Client: The binder covers the N-terminal segment of the target, some neighbouring strand and loop residues, and one side of a further helix. The target is the mitochondrial redox protein FMP46 from Naumovozyma, or possibly one domain of it: MSLFRTIQKNPRTISLFCDSIENNKSCSSILQFLKADTSNKFNVELVSTFPTLDQLKYIYGINPIVSSIQVNHINGILKLKSFDPLFGSSLHKCVKSGVWNPNVSLWVDWEKKCIGNDLKSIQDLFKINL

The starting design is a 77-residue minibinder: SERAREFYLRQLALRAFPRFLRLYGKGDPEGIRELMRDFAEEVRSPEDFRIIFRIIFRETGDEEFARRFIRALEAAL

Modelled complex:
């Protein structure tokens, strides 16, 4: 099966990095917005673990400001070794340690190379005005 | 021509590496193998690996990631 068929079979994914759906209003509002979309143009993936170093570098390269709002001390974290236990750790624990900001969320559209912290930014990606 | 080949490999790599990055972060080795098997069908020479490496490195600025991507592709041959 060709790469193009594999990509069609597994459509575009938007990942929502979220410490708590129940306790983070930003996460729940973004999830509700994405789930309401009936276009079937993308899948939504909830991620409750801190990004890998490779993912964090990619995300930071897209938008350092958005990345820094979500991840405290991001410049120091980017210098860590890829095997540091922070990478892939629970976002709940990252909130407790002060690394992960619980007042925003991080959505990532991997194929469109876009990221954001809030409902307005994901709505802007879909060009839907409220 | 070689320029057309590099353009083709660039298009494939640009579609594949964001998915690899997501699947790797998710810990989905079966998804990685499927993706890489399909990409590996398009690789025809050792030169193609060098071209793909350069493309991924240029796009990410990350040599470690580019090497990881290439190793996963080689393992799928």

How do they meet?

Consultant: Mostly through binder helix 1, which runs past target I7, W110 and Y58. Helix 2 lies against the target's first residues, and helix 4 reaches target D54. All structures and binding verdicts here come from computation, not experiment. Each trial changes the best design so far and is compared with it.

Client: Trial 1 is R15I, in binder helix 1. What happens?

Consultant: It ranks higher and becomes the best design so far. Both side chains rest against target I7. That neighbour is nonpolar, so a branched hydrocarbon plausibly suits it better than a long, flexible, charged arginine.

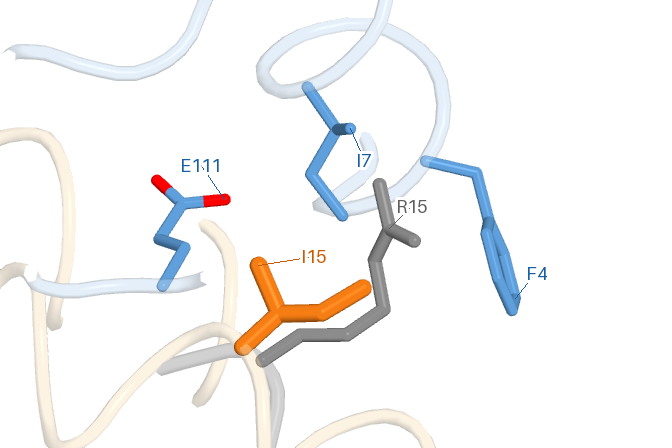
R15I near target F4, I7 and E111, with the old side chain gray, the new one orange and target residues blue. Throughout, dashed lines are the polar contacts of just the one model drawn; some don't hold up in repeat predictions, and the text doesn't count them.

Client: Trial 2 pairs I15N with P18M in the same helix. How does it fare?

Consultant: It ranks far lower and is dropped. Binder I15 lies against target I7, and P18 against target W110 and E111, but the variant has no reliable placement. A polar amide at 15 or extra bulk at 18 could be responsible.

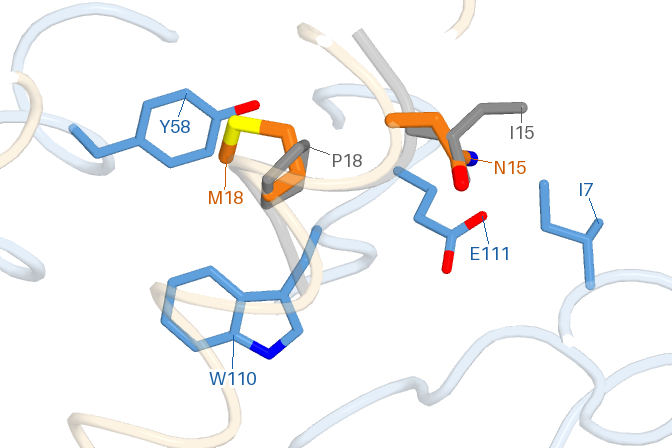
I15N and P18M laid onto the earlier pose, with target I7, Y58, W110 and E111.

Client: What about A16T, next door, in trial 3?

Consultant: The predicted effect is strongly negative, so alanine stays. Binder A16 only grazes target L3, yet with threonine the complex cannot be modelled confidently. So faint a contact explains little; perhaps the branched side chain crowds or strains the helix.

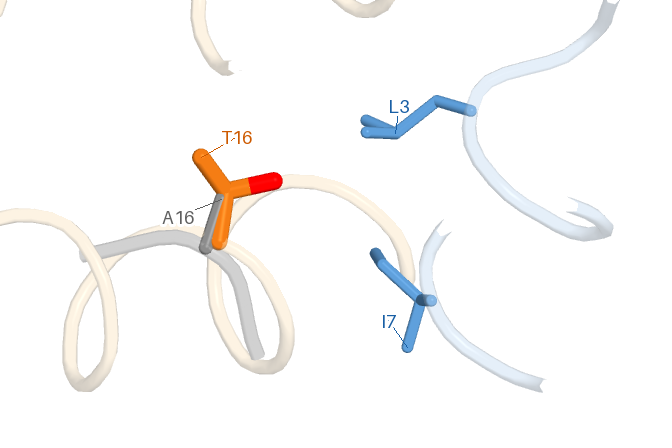
A16T beside target L3 and I7.

Client: And I15G in trial 4?

Consultant: This is expected to reduce affinity sharply, and I15 is kept. No dependable pose emerges. Glycine removes the side chain covering target I7 and tends to loosen helices, and either effect could matter.

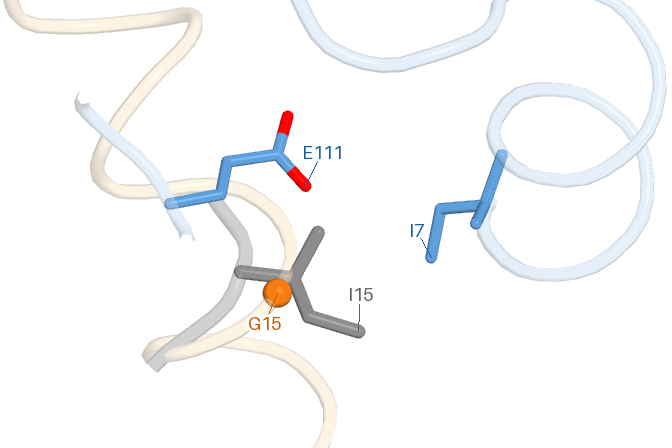
I15G laid onto the earlier pose, with target I7 and E111.

Client: Trial 5 makes G25A, further along helix 1. What is the result?

Consultant: It ranks much lower, so glycine remains. Binder G25 brushes target T52 and Q55, while the alanine variant's position is uncertain. I infer that even a methyl group is too much here, or that the backbone needs glycine's freedom.

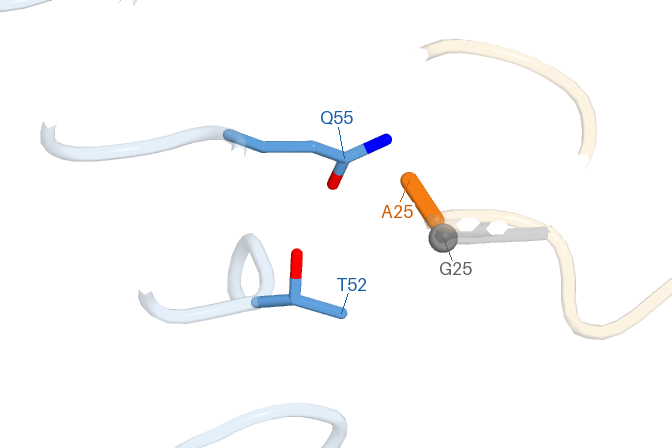
G25A laid onto the earlier pose, with target T52 and Q55.

Client: What does its neighbour's change, Y24Q, do in trial 6?

Consultant: The predicted effect is strongly positive, and Q24 is carried forward. The tyrosine has no consistent contact with the target, whereas glutamine hydrogen-bonds to target T52 and D54 and nestles against D54. A flexible amide seems well matched to this polar spot. Binder T60 also comes to touch target Y58.

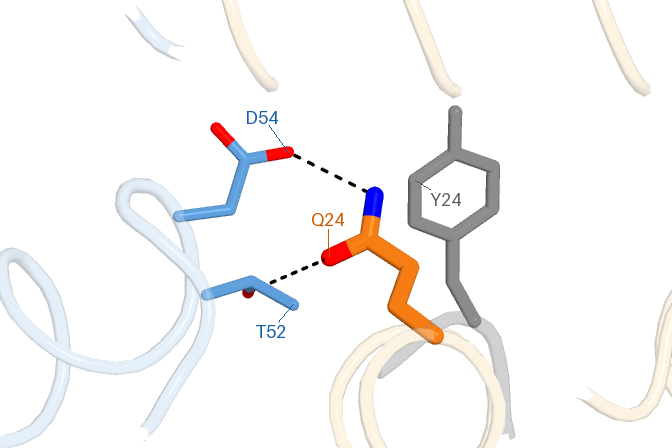
Y24Q beside target T52 and D54.

Client: Trial 7 combines D62N, in a loop, with F65Y, in helix 4. Where does it rank?

Consultant: It ranks lower, and neither is kept. Binder N62 replaces a like-charge encounter with target D54 by a hydrogen bond, and Y65 leans on D54 as phenylalanine does. However, binder Q24 loses its hold on D54, and binder E59 loses a backbone hydrogen bond to target K113. The new polar groups may disturb Q24, though this trial cannot separate them.

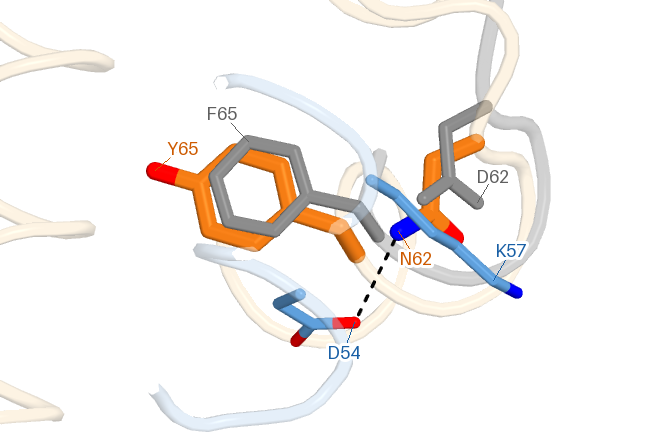
D62N and F65Y near target D54 and K57.

Client: How about E64D with R68W, both in helix 4, in trial 8?

Consultant: The pair is expected to reduce affinity greatly and is discarded. Binder R68 forms a salt bridge with target D54, which tryptophan merely skims. Position 64 loses a faint touch on target K57, and binder K26 loses its salt bridge to target E45. Removing the positive charge beside D54 is a plausible cause, but it is not isolated.

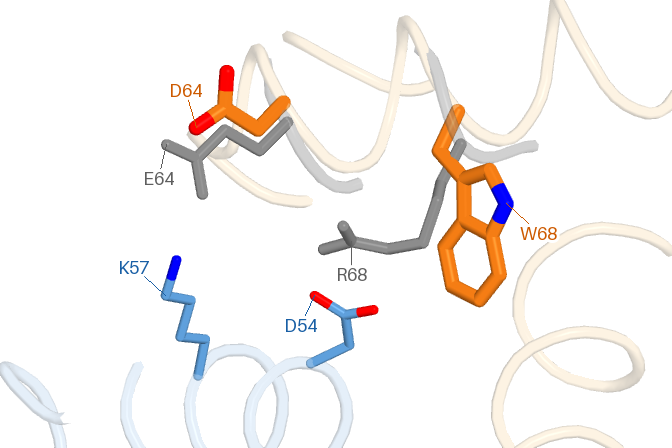
E64D and R68W near target D54 and K57.

Client: Trial 9 brings F17L and P18A to helix 1. What is predicted?

Consultant: They are expected to enhance affinity, and both join the best design so far. Binder L17 makes less contact with target Y58 than phenylalanine does, while A18 keeps proline's place against target W110 and E111. Binder D38 and E41 gain contacts with target M1, and Q24 with target T52, though R19 eases off target E111, and the K26 salt bridge and E59 hydrogen bond disappear. Replacing a proline may let the helix settle better.

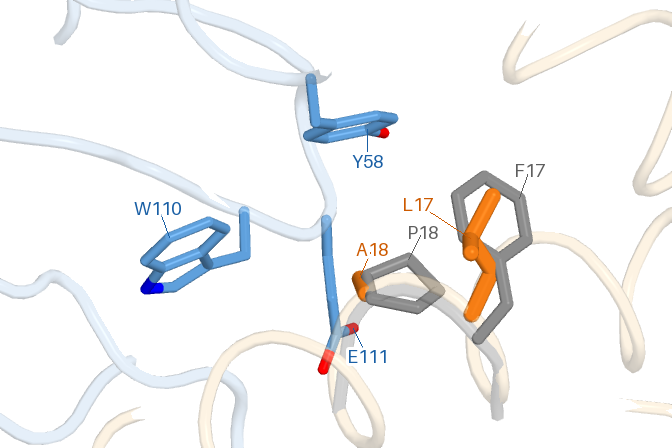
F17L and P18A near target Y58, W110 and E111.

Client: Then L17V, in trial 10?

Consultant: The predicted effect is about neutral, so L17 stays. Both residues only just reach target Y58, and binder R19 regains some contact with target E111. Position 17 appears to contribute little with either side chain.

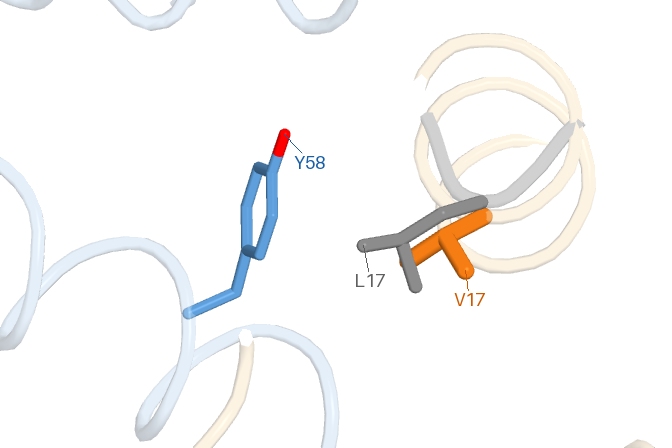
L17V beside target Y58.

Client: Trial 11 is A18P. How does that compare?

Consultant: It ranks lower, and alanine is retained. Proline still meets target W110 and E111, but binder L21 slips off W110 and binder E41 loses contacts with target M1 and S2. This isolates a preference for alanine, probably because proline lacks the backbone NH that a regular helix uses.

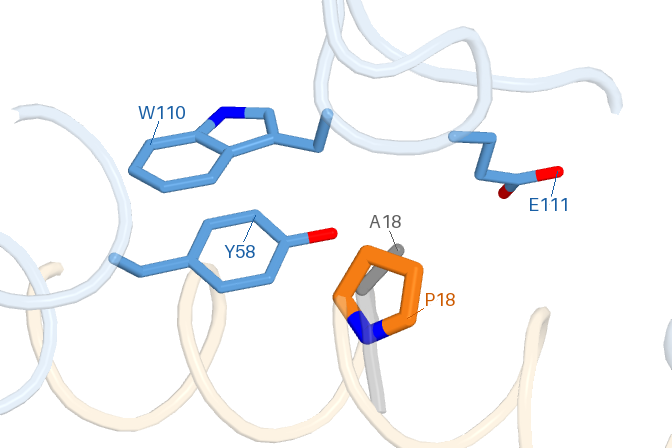
A18P near target Y58, W110 and E111.

Client: What does F39W, in helix 2, do in trial 12?

Consultant: Its predicted effect is negative, so F39 remains. Either ring sits against target L3, and binder D38 even gains contact with target S2. The contacts don't explain the drop, although the larger ring may fit less comfortably.

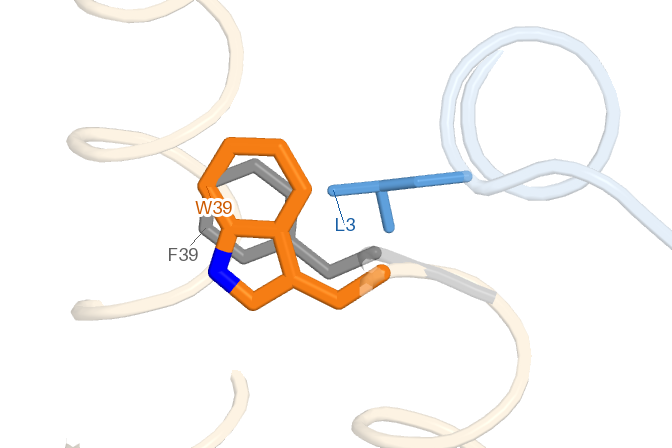
F39W beside target L3.

Client: And E42K, in the same helix, in trial 13?

Consultant: Expect a large reduction in affinity; it is not adopted. Binder E42 hydrogen-bonds to the backbone of target L3 and F4, while lysine finds no lasting partner. Binder D38 also loses its contacts with target M1 and L3, though L12 gains target F4. The carboxylate probably caps the exposed NH groups at the start of the target's helix, which lysine cannot do.

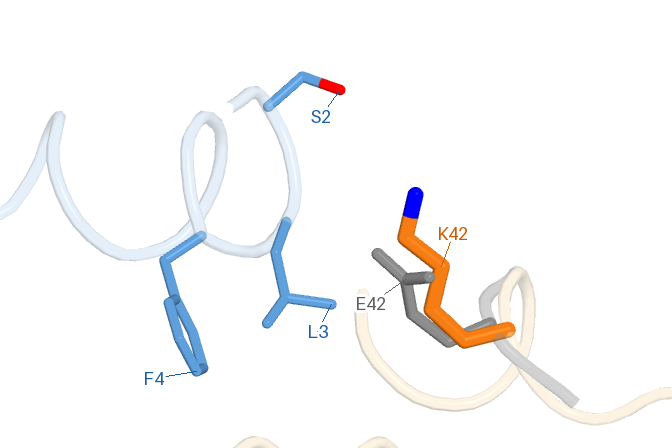
E42K near target S2, L3 and F4.

Client: Trial 14 tests D38N, a turn away. What follows?

Consultant: It ranks about level, and D38 stays. Asparagine preserves the contacts with target M1 and L3, the backbone hydrogen bond with L3 and the hydrogen bond to target T6. Shape and hydrogen bonding seem to matter more here than charge.

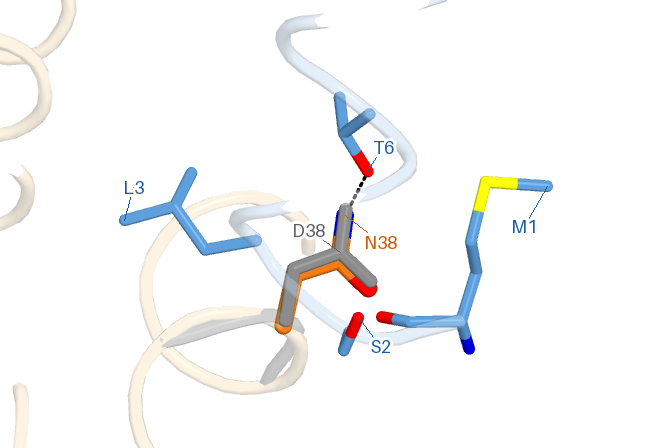
D38N near target M1, S2, L3 and T6.

Client: What about G25N with K26R, in helix 1, in trial 15?

Consultant: Together they rank far lower and are set aside. Binder G25 lightly touches target T49, T52 and Q55, and K26 grazes target E45; the variant has no trustworthy pose. The result echoes G25A and fits a need for glycine, but K26R may contribute.

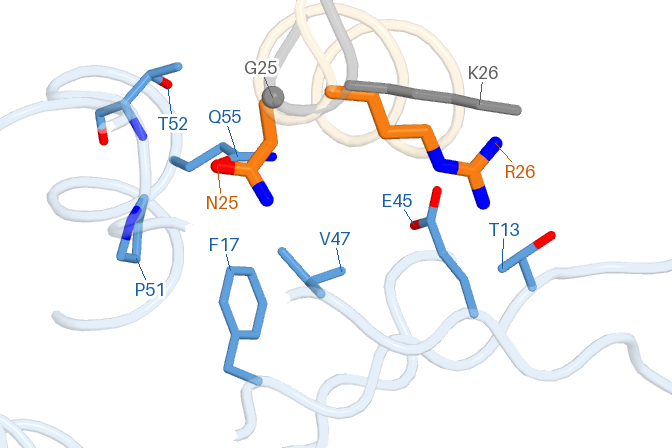
G25N and K26R laid onto the earlier pose, with target T13, E45, T52 and Q55 among the residues drawn.

Client: Trial 16 joins R19P in helix 1 with R68K in helix 4. What is the outcome?

Consultant: The predicted effect is negative, so both arginines stay. Binder R19 lies along target I7, hydrogen-bonds to the backbone of target N10 and forms a salt bridge with target E111; proline only touches N10. Binder D38 loses target M1 and L3, although a few contacts appear elsewhere. Since K68 keeps the salt bridge to target D54, R19P is the likelier cause.

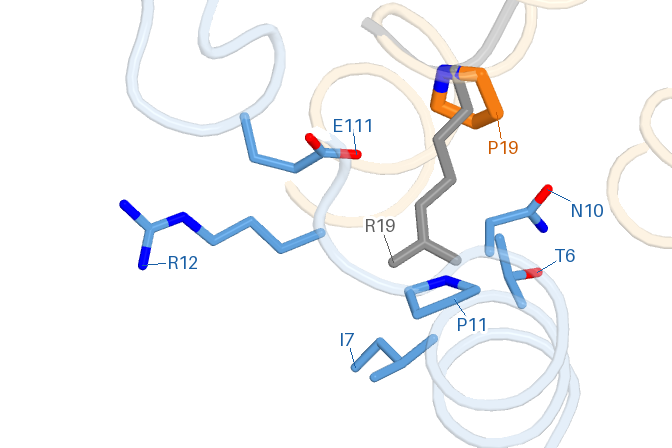
R19P near target I7, N10 and E111.

Client: How does R22E, in helix 1, fare in trial 17?

Consultant: It is expected to reduce affinity substantially, and R22 is kept. Arginine spans target T13, E45 and W110 and forms a salt bridge with E45. Glutamate still touches T13 and W110 and adds a hydrogen bond to T13, but the bridge is gone, as are some helix 2 contacts with the target's N-terminus. A negative charge near E45 is probably unwelcome.

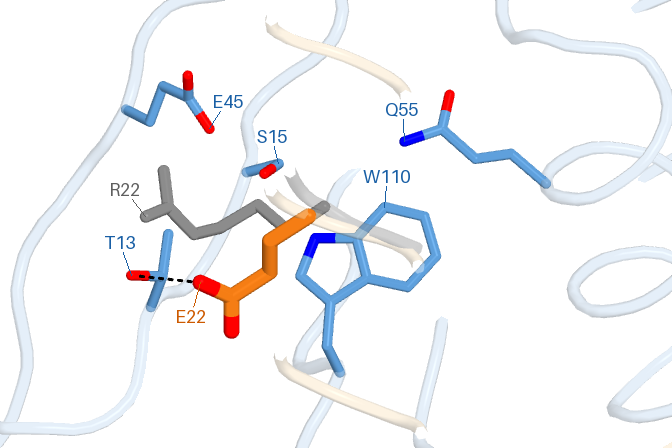
R22E near target T13, E45 and W110.

Client: And D62N alone, in trial 18?

Consultant: It ranks about the same, so D62 remains. Aspartate sits close to the like-charged target D54 but forms a salt bridge with target K57; asparagine gives up both for a hydrogen bond to D54. These effects may cancel. That points toward F65Y in trial 7, although the surrounding design differs.

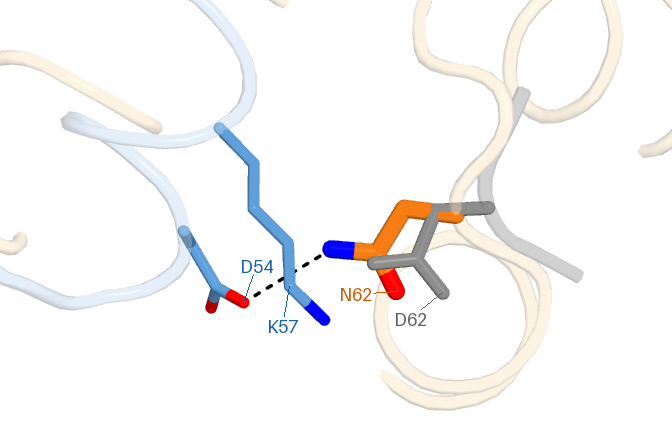
D62N near target D54 and K57.

Client: Which design is best overall?

Consultant: The one from trial 9, carrying R15I, F17L, P18A and Y24Q. It ranks far higher than the start, and its interface is modelled with confidence. Its sequence is: SERAREFYLRQLALIALARFLRLQGKGDPEGIRELMRDFAEEVRSPEDFRIIFRIIFRETGDEEFARRFIRALEAAL

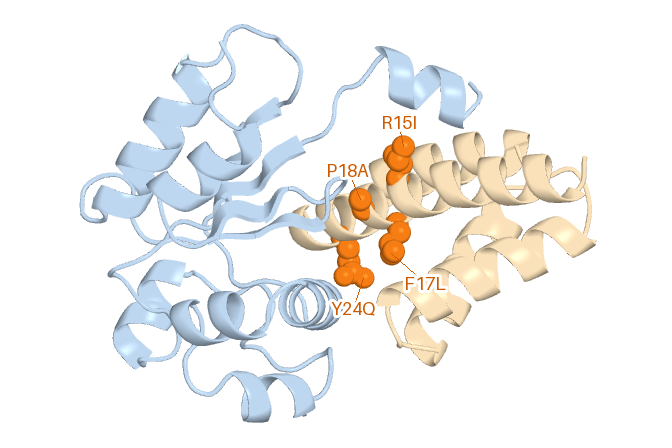
The whole final complex, with the target pale blue, the binder pale orange and side chains that differ from the start as orange spheres.

Client: So what does this target want from a binder?

Consultant: On binder helix 1, the predictions favor a nonpolar side chain at 15 against target I7, alanine at 18 against target W110, and glutamine at 24 for target T52 and D54. They favor arginines at 19 and 22, facing target E111 and E45, though the evidence at 19 comes from a paired change. Binder L21 also lies across target Y58 and W110, but is never varied.

At the target's N-terminus, they favor a carboxylate at binder 42, phenylalanine at 39, and either aspartate or asparagine at 38. Near target D54, they lean toward F65 and a positive charge at 68, again from paired changes. Positions 17 and 62 allow some latitude.

They disfavor glycine at 15, threonine at 16, proline at 18, added bulk at 25 or 39, and above all charge reversal at 22 or 42.